# Side-chain chemistry at an antibody interface with a Bacteroidota ABM domain

The site on this ABM domain-containing protein from Bacteroidota posed a mixed chemical problem. Its largely helical surface presented exposed phenylalanines alongside acidic and basic side chains, so an antibody Fv had to cover nonpolar rings while accommodating charges of both signs. Every structure and binding outcome described here came from prediction, and none from measurement.

Target sequence: MVIEYIRYQVELSGREAFLAAYTQAAAQLDASPYCLTYQLSECLEEAGQFILRIEWTSAGEHLDGFRKSDLFPAFFAHVKGFFTSIQEMRHYQFIPLHGKKEPAA

Starting Fv: VH: EVQLVQSGAEVKKPGASVKVSCKASGYTSTSYFMYWVRQAPGQGLEWIGEIFVYFGVTNFNEKFKSRATLTVDTSTSTAYLELSSLRSEDTAVYYCARDPEDDYWGQGTLVTVSS VL: DIQMTQSPSSLSASVGDRVTITCKASQNIDDVVAWFQQKPGKAPKGLIRSADYLESGVPSRFSGSGSGTDFTLTISSLQPEDFATYYCQQYLNAPVTFGQGTKVEIK

Computed backbone of the complex, before any changes:
């Protein structure tokens, strides 16, 4: 399992279009057997900056399995207008350092 | 099935440019990378760069970035590598390939640079 | 840049032998390794991608394994047509880099 982080800087005039594009593109991530989770977040300190976090089964299955599937052209068609807004896009190894707190009963 | 057919061998003098073509057939999509690799006589494989065919976005080995140009003509399904300011050490067989790990390779184009 | 170091640089083997070629990446590349076969005067041919995924039409005697930094190509029973040079490749990050090659020769 690897984590892909994609950082965007989107002009504020394009913010709603960006969110609509990813709402549509989520269908292709949902359909992929190699995409485990995805989360989109916007920076509080700087509006228009977004980070997309995707968990893939492996980097190879992302690059070969998803990118070569029929899902990728459909996914890309939704988000292609924001390709030049990408500031950073990289795979990260999951380090098994994590915690989850349960609410007190 | 995908087939990649490259242009014929070329002989160039130092300082000239060469443009190698790679025509693809059997495509159903333009959402793939075409990359270029060369192999000097008796040597291993060296990656030059890649182009995402749909968007035309390129990424280069820094060694070639100032002298190499990658383009695609989607109407003819033909990718091009242009290498300028040729030197004798640029003598090599130049290959196009679809995606870095795929088994779709062109047959190779010998470029000879000699005075 | 990510360096790929193959071992051995050459080997001699007989038909029917089990052949193992290793490739070490200078940093963690997950499973983003391909293996290629090249015969003299020919373009390279893809054998394995994603470290262990066998390309279509490649005989089942070829297999790949590994993740992280250490990768292996195995030929379970060497055949006459397998005498060639083999290359590993990482394609996680640019520049895409190849191992120096392993020449498999008839004994």
């Amino acid at each position: 399992m690897v984590i892909e982080y994609i950082r965007y800087q989107v002009e504020l005039s394009g913010r709603e279009a960006f969110l609509a594009a990813y709402t549509q593109a989520a269908a292709q991530l949902d359909a992929s057997p190699y995409c485990l989770t995805y989360q989109l977040s916007e920076c509080l300190e700087e509006a228009g900056q977004f980070i997309l976090r995707i968990e893939w089964t492996s980097a190879g299955e992302h690059l070969d399995g998803f990118r070569k599937s029929d899902l990728f052209p459909a996914f890309f068609a939704h988000v292609k207008g924001f390709f030049t807004s990408i500031q950073e896009m990289r795979h990260y190894q999951f380090i098994p350092l994590h915690g989850k707190k349960e609410p007190a009963a | 099935e995908v087939q990649l057919v490259q242009s014929g061998a070329e002989v160039k003098k130092p300082g000239a440019s060469v443009k190698v073509s790679c025509k693809a057939s059997g495509y159903t999509s333009t959402s793939y990378f075409m990359y270029w690799v060369r192999q000097a006589p008796g040597q291993g494989l060296e990656w030059i760069g890649e182009i995402f065919v749909y968007f035309g976005v390129t990424n280069f080995n820094e060694k070639f970035k100032s002298r190499a140009t990658l383009t695609v003509d989607t109407s003819t399904s033909t990718a091009y590598l242009e290498l300028s300011s040729l030197r004798s050490e640029d003598t090599a067989v130049y290959y196009c390939a679809r995606d870095p790990e795929d088994d779709y390779w062109g047959q190779g184009t010998l470029v000879t640079v000699s005075s | 840049d990510i360096q790929m170091t193959q071992s051995p640089s050459s080997l001699s083997a007989s038909v029917g032998d089990r052949v193992t070629i290793t490739c070490k990446a200078s940093q963690n590349i997950d499973d983003v390794v391909a293996w290629f076969q090249q015969k003299p005067g020919k373009a390279p041919k893809g054998l394995i991608r994603s470290a262990d995924y066998l390309e279509s039409g490649v005989p089942s005697r070829f297999s790949g394994s590994g993740s992280g930094t250490d990768f292996t190509l195995t030929i379970s029973s060497l055949q006459p047509e397998d005498f060639a040079t083999y290359y590993c490749q990482q394609y996680l990050n640019a520049p895409v880099t190849f191992g120096q090659g392993t020449k498999v020769e008839i004994k």

Binder residues carry the prefix H: (heavy chain) or L: (light chain), and target residues carry none. Numbering is sequential along each chain and follows no antibody scheme.

In the starting model, the heavy chain met Phe72, Phe76, Lys80 and Phe83 and directed acidic side chains toward Lys68. The light chain lay against Ser58, Ala59, Gly60, Leu63 and Asp64, and also reached Val2, His91 and Gln93. Each mutant was built from, and compared with, the best design up to that point, termed the working design.

## H:Asn31 and H:Leu33

The predicted affinity of the mutant with asparagine in place of H:Ser31 and leucine in place of H:Phe33 came out about even with the starting design. The serine had rested against Phe72, whereas asparagine only grazed Pro73, and leucine lost a marginal contact with Arg67. Neither change was kept.

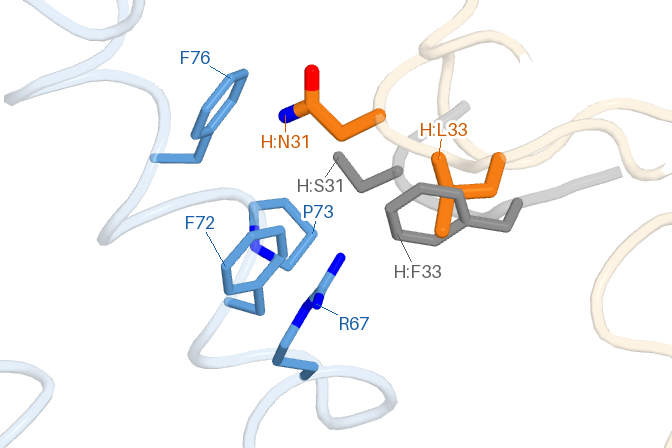
Asparagine in place of H:Ser31 and leucine in place of H:Phe33 near Arg67, Phe72 and Pro73, with old side chains gray, new ones orange and target residues blue. These views use one predicted model apiece and draw its polar contacts as dashes; a bond that most other predictions lack is treated as absent in the text.

## H:Pro29 and H:Leu33

With proline in place of H:Ser29 and leucine in place of H:Phe33, the binder was predicted to rank alongside the working design. Faint contacts with Pro73 and Arg67 vanished, and H:Phe52 and H:Tyr54 left Phe76. New packing of H:Tyr32 against Pro73 may have compensated. The working design was unchanged.

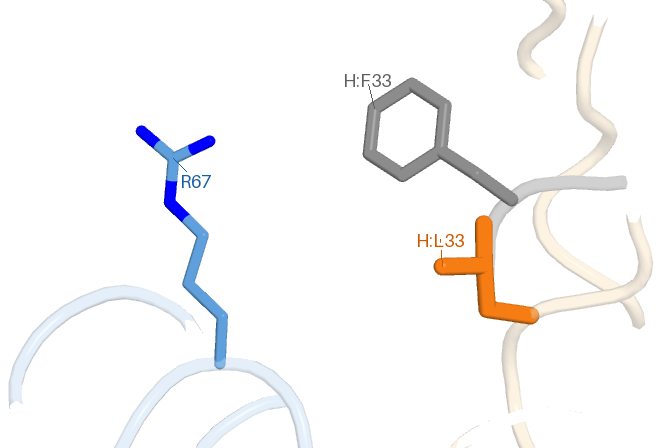
Leucine in place of H:Phe33, with Arg67.

## L:Gly30

Glycine in place of L:Asp30 appeared to leave computed affinity far lower. Aspartate had lain against Val2 and Ala59 and hydrogen-bonded to the Ala59 backbone, whereas glycine held no lasting contact. This isolated change, which was discarded, suggested that the side chain anchored CDR-L1 at the start of a target helix.

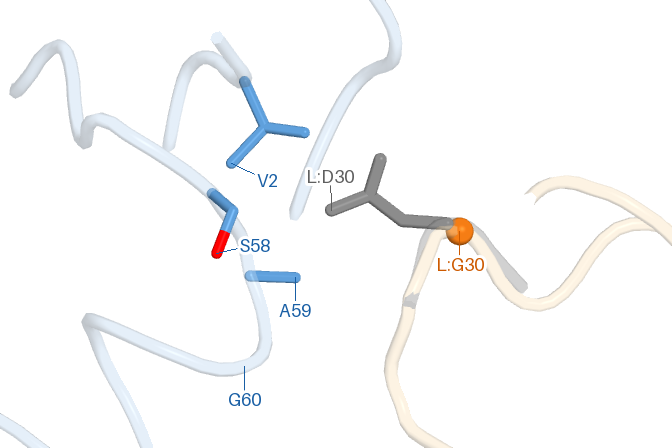
Glycine in place of L:Asp30, with Val2 and Ala59.

## H:Trp57, L:Glu31 and L:Gln92

For the mutant with tryptophan in place of H:Val57, glutamate in place of L:Asp31 and glutamine in place of L:Leu92, modelled affinity fell far behind. The original residues had engaged Phe83, the Ser58–Gly60 segment and His91, respectively. No reliable binding arrangement emerged, so contacts could not apportion the loss, and all three changes were dropped.

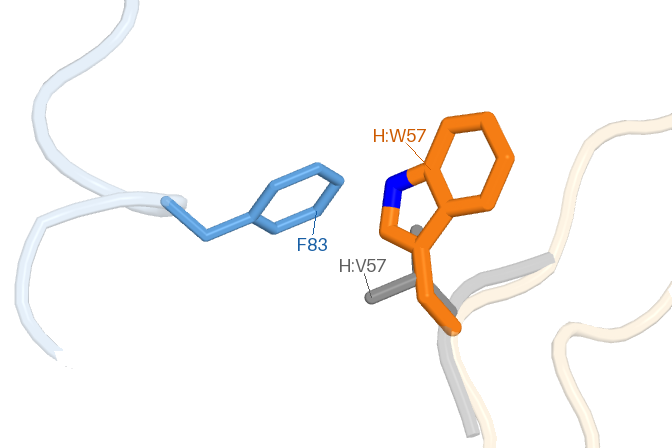
Tryptophan in place of H:Val57 near Phe83, overlaid on the earlier design's pose.

## H:Tyr33 and L:Asn92

With tyrosine in place of H:Phe33 and asparagine in place of L:Leu92, the binder ranked far below the working design in predicted binding. Phenylalanine had brushed Arg67, and leucine had rested on His91. Both changes added polarity, but the complex was too uncertain to reveal a cause. Neither was retained.

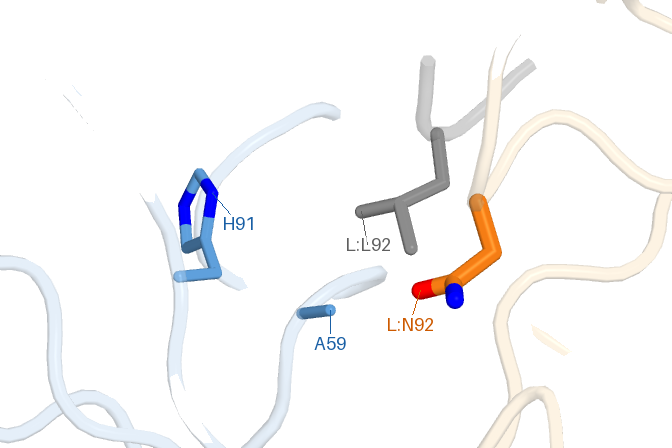
Asparagine in place of L:Leu92, with Ala59 and His91.

## H:Val52, H:Ala99 and L:Ser30

Valine in place of H:Phe52, alanine in place of H:Asp99 and serine in place of L:Asp30 seemed to lower predicted affinity. Valine gave up Phe76 and merely skimmed Phe72, alanine still met Lys68, and serine lacked the hydrogen bond to Ala59. The binder also shifted, and H:Tyr54 left Phe76 and Lys80. Any of these losses could have contributed, and the mutant was set aside.

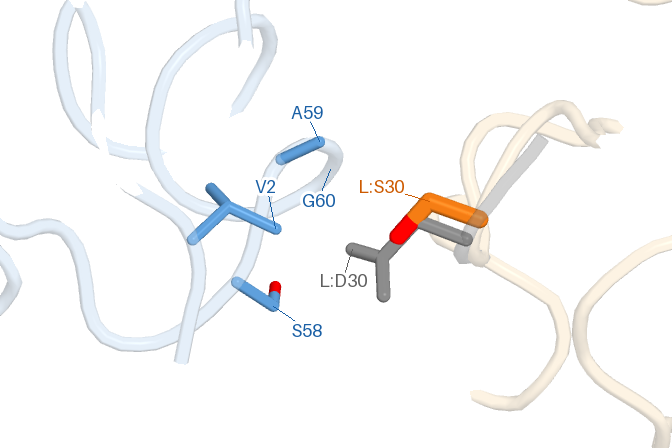
Serine in place of L:Asp30, with Val2 and Ala59.

## H:Tyr52

The computed affinity of the mutant with tyrosine in place of H:Phe52 came out roughly level with the working design. The ring moved from Phe76 to Phe72, while H:Tyr54 exchanged Phe76 and Lys80 for Pro73. One set of ring contacts apparently substituted for another, and phenylalanine stayed.

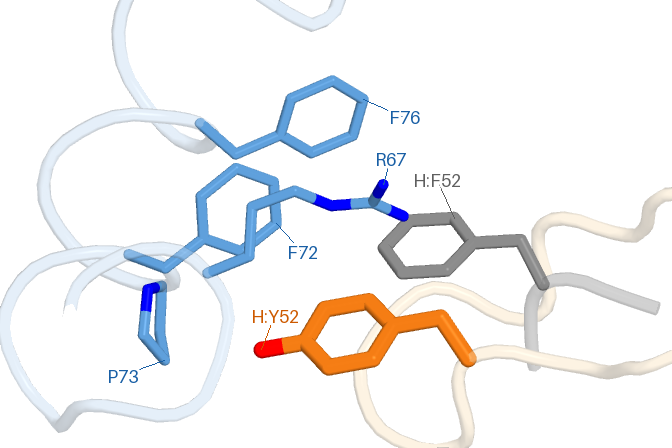
Tyrosine in place of H:Phe52, with Phe72, Pro73 and Phe76.

## L:Ala32

With alanine in place of L:Val32, the binder was predicted to rank above the working design. Valine had pressed against Ala59 and Leu63, whereas alanine only brushed Ala59 and Gly60. In the heavy chain, H:Phe33 gained Phe72, and H:Ser31 and H:Phe52 gained Pro73, although H:Tyr54 lost Phe76 and Lys80. Less bulk against the helix may have let the whole Fv settle differently. The change was carried forward.

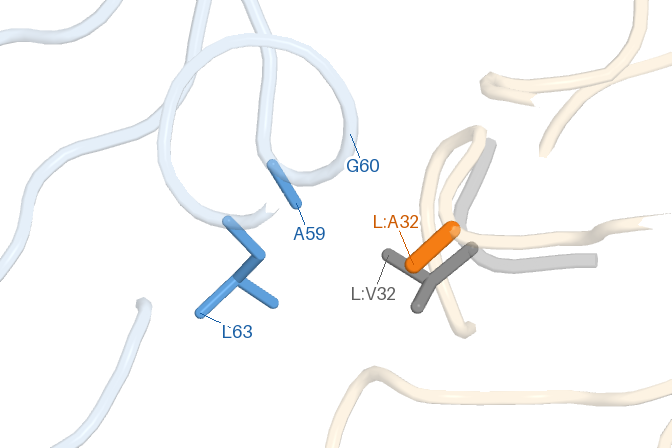
Alanine in place of L:Val32, with Ala59, Gly60 and Leu63.

## L:Glu31

Glutamate in place of L:Asp31 appeared to reduce modelled affinity sharply. Aspartate had hydrogen-bonded to Ser58 and the Gly60 backbone. Glutamate scarcely met either, and L:Ser50 also lost its hold on Gly60. Because charge was conserved, the extra methylene probably misplaced the carboxylate. Aspartate was retained.

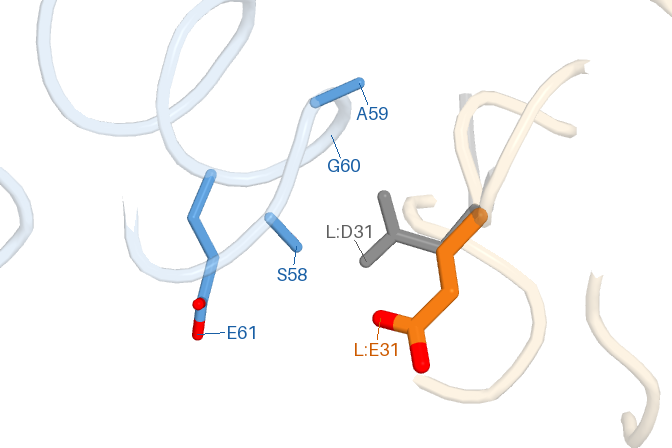
Glutamate in place of L:Asp31, with Ser58 and Gly60.

## H:Trp29 and L:Tyr32

The mutant with tryptophan in place of H:Ser29 and tyrosine in place of L:Ala32 came out far behind in predicted affinity. The small original residues had lightly touched Asp70 and the Ala59–Gly60 pair, respectively. The mutant could not be placed with confidence and was discarded. Crowding by tyrosine was plausible but inseparable from any effect of tryptophan.

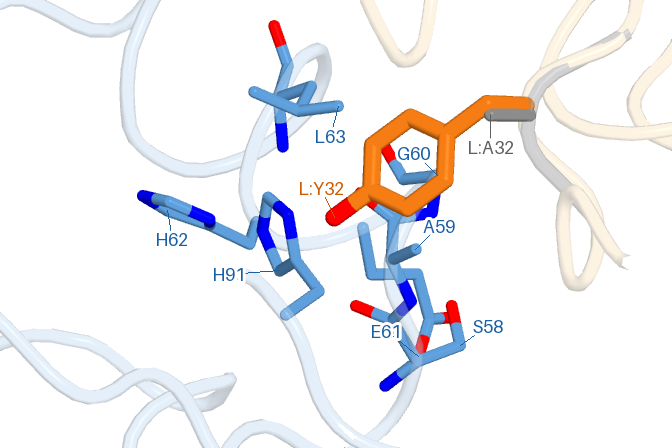
Tyrosine in place of L:Ala32 near Ala59, Gly60 and Leu63, overlaid on the earlier design's pose.

## H:Leu100 and L:Lys32

With leucine in place of H:Pro100 and lysine in place of L:Ala32, expected binding fell far below that of the working design. Proline had lain against Lys68, and alanine beside Ala59 and Gly60. Lysine may have lacked room, although the second change and the absence of a dependable complex left this unproven. Both were dropped.

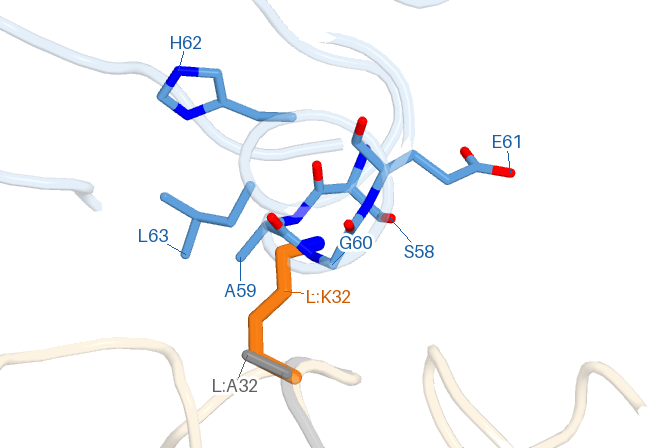
Lysine in place of L:Ala32 near Ala59, Gly60 and Leu63, overlaid on the earlier design's pose.

## L:Gly31

Glycine in place of L:Asp31 seemed to leave predicted affinity much lower. The hydrogen bonds to Ser58 and Gly60 gave way to a faint touch on Gly60. Heavy-chain contacts rearranged, with gains at Lys80 and Phe83 and losses at Pro73, Phe76 and Ala77. As with glutamate, the result pointed to the value of those hydrogen bonds, and aspartate stayed.

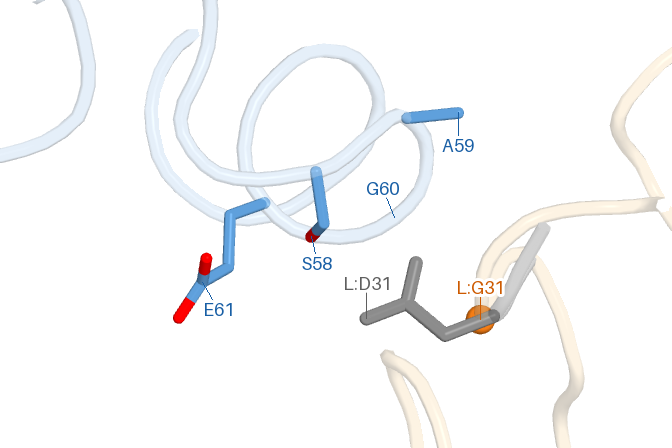
Glycine in place of L:Asp31, with Ser58 and Gly60.

## L:Phe92

The modelled affinity of the mutant with phenylalanine in place of L:Leu92 came out about even. The ring preserved leucine's contact with His91 and added Ala59, but L:Asn28 lost its hydrogen bond to Gln93. Gain and loss may have cancelled, and the change was not adopted.

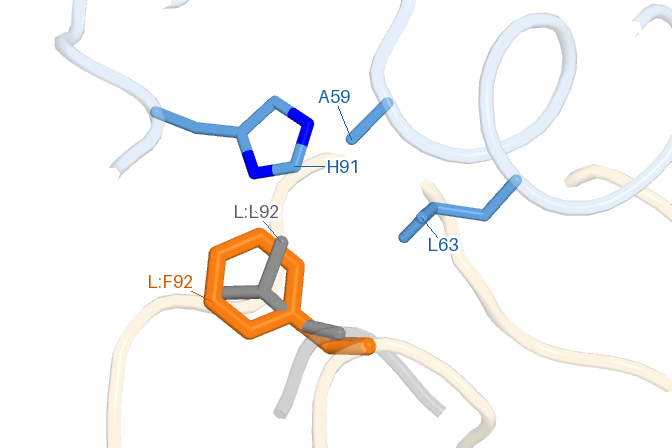
Phenylalanine in place of L:Leu92, with Ala59, Leu63 and His91.

## H:Ser100 and L:Phe91

With serine in place of H:Pro100 and phenylalanine in place of L:Tyr91, the binder ranked above the working design in computed binding. Serine touched Lys68 more lightly than proline had, while phenylalanine covered Gly60, Leu63 and Asp64 just as tyrosine had. These contacts did not explain the gain. Removing a hydroxyl that no longer bonded to Asp64, or relaxing CDR-H3, could have helped. Both changes were carried forward.

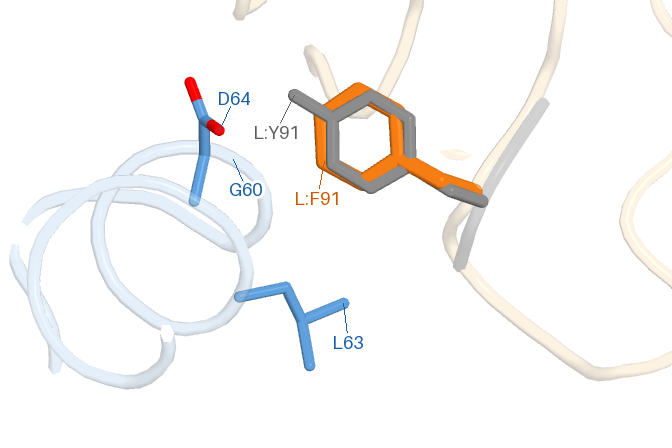
Phenylalanine in place of L:Tyr91, with Gly60, Leu63 and Asp64.

## L:Lys49, L:Pro50 and L:Thr52

Lysine in place of L:Arg49, proline in place of L:Ser50 and threonine in place of L:Asp52 appeared to raise predicted affinity. Lysine, a framework residue, preserved arginine's salt bridge with Asp64, despite lying near the like-charged Lys68. Proline stayed against Gly60 without serine's hydrogen bond, and neither L:Asp52 nor L:Thr52 made a stable contact. New hydrogen bonds joined L:Tyr53 to Glu61 and the H:Ser100 backbone to Lys68, so the benefit may have been indirect. All three changes were kept, with none individually credited.

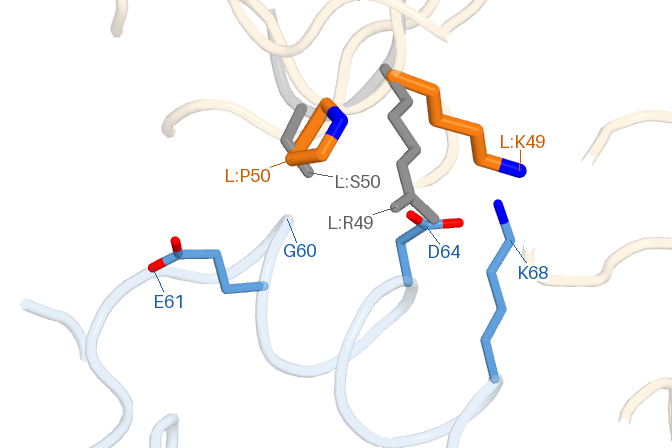
Lysine in place of L:Arg49 and proline in place of L:Ser50, with Gly60, Glu61, Asp64 and Lys68.

## H:Ser99, L:Leu32 and L:Tyr92

For the mutant with serine in place of H:Asp99, leucine in place of L:Ala32 and tyrosine in place of L:Leu92, computed affinity trailed by a wide margin. Aspartate had formed a salt bridge with Lys68, while both light-chain residues had made only glancing contacts. No trustworthy complex was obtained, leaving lost charge pairing and added bulk as possible causes. The mutant was discarded.

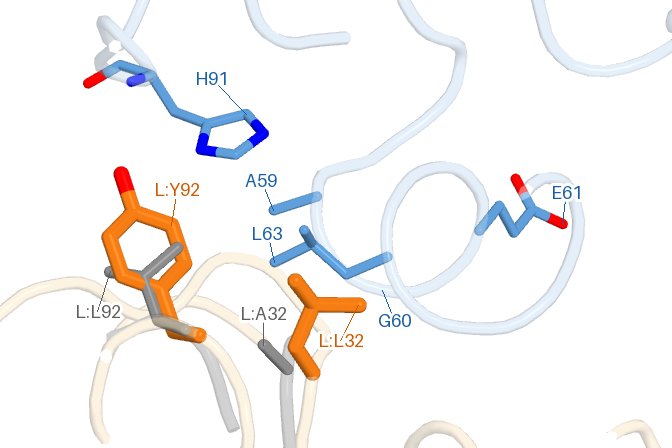
Tyrosine in place of L:Leu92 and leucine in place of L:Ala32 near Gly60, Leu63 and His91, overlaid on the earlier design's pose.

## L:His28, L:Ser31 and L:Ile92

With histidine in place of L:Asn28, serine in place of L:Asp31 and isoleucine in place of L:Leu92, the binder was predicted to rank below the working design. Histidine met Gln93 without asparagine's hydrogen bond, serine preserved the bonds to Ser58 and Gly60, and isoleucine sat more firmly on Leu63. The missing Gln93 bond or the lost carboxylate may have mattered. None was retained.

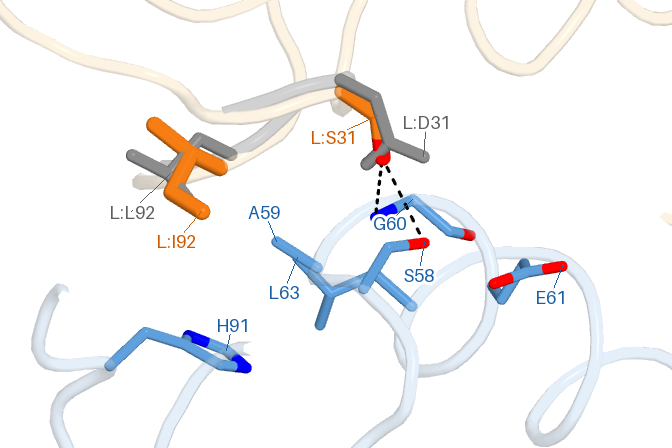
Serine in place of L:Asp31 and isoleucine in place of L:Leu92, with Ser58, Gly60 and Leu63.

## H:Gln52, L:Gln28 and L:Trp91

Glutamine in place of H:Phe52, glutamine in place of L:Asn28 and tryptophan in place of L:Phe91 seemed to leave modelled affinity far lower. H:Gln52 abandoned Phe72, Pro73 and Phe76, L:Gln28 met Gln93 without a hydrogen bond, and tryptophan covered the same residues as its predecessor. H:Phe33 also left Phe72, and H:Ser100 lost its bond to Lys68. Reduced aromatic packing was a likely contributor, though not isolated, and the changes were dropped.

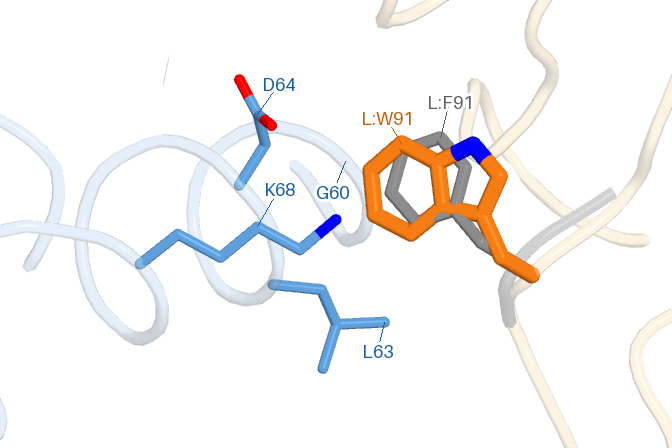
Tryptophan in place of L:Phe91, with Gly60, Leu63, Asp64 and Lys68.

## The resulting design and the target's preferences

The best design overall carried H:Ser100, L:Ala32, L:Lys49, L:Pro50, L:Thr52 and L:Phe91. It ranked far above the starting Fv in predicted binding, and its interface was modelled with confidence.

Final Fv: VH: EVQLVQSGAEVKKPGASVKVSCKASGYTSTSYFMYWVRQAPGQGLEWIGEIFVYFGVTNFNEKFKSRATLTVDTSTSTAYLELSSLRSEDTAVYYCARDSEDDYWGQGTLVTVSS VL: DIQMTQSPSSLSASVGDRVTITCKASQNIDDAVAWFQQKPGKAPKGLIKPATYLESGVPSRFSGSGSGTDFTLTISSLQPEDFATYYCQQFLNAPVTFGQGTKVEIK

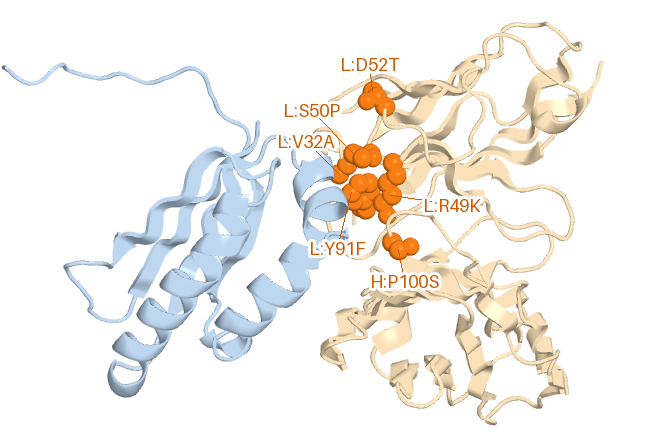
The whole final complex, with the target pale blue, the binder pale orange and side chains that differ from the start as orange spheres.

The predictions favored short hydrogen-bond acceptors at the Ser58–Gly60 helix start, best supplied by L:Asp30 and L:Asp31. Beside them, they favored the small L:Ala32, with the ring of L:Phe91 across Gly60, Leu63 and Asp64. The patch formed by Phe72, Pro73, Phe76 and Phe83 was covered by nonpolar side chains, namely H:Phe33, H:Phe52, H:Phe55 and H:Val57. In the preferred model, L:Lys49 and H:Asp99 supplied opposite charges for Asp64 and Lys68, while L:Asn28, L:Tyr53 and the H:Ser100 backbone added hydrogen bonds, although none of these was tested alone. Tyrosine in place of H:Phe52 and phenylalanine in place of L:Leu92 were tolerated without gain.

The predictions argued most clearly against removing either CDR-L1 aspartate side chain or lengthening L:Asp31. On the weaker evidence of combined changes, they also disfavored bulky replacements for L:Ala32, nonaromatic replacements for H:Phe52 and polar replacements for L:Leu92.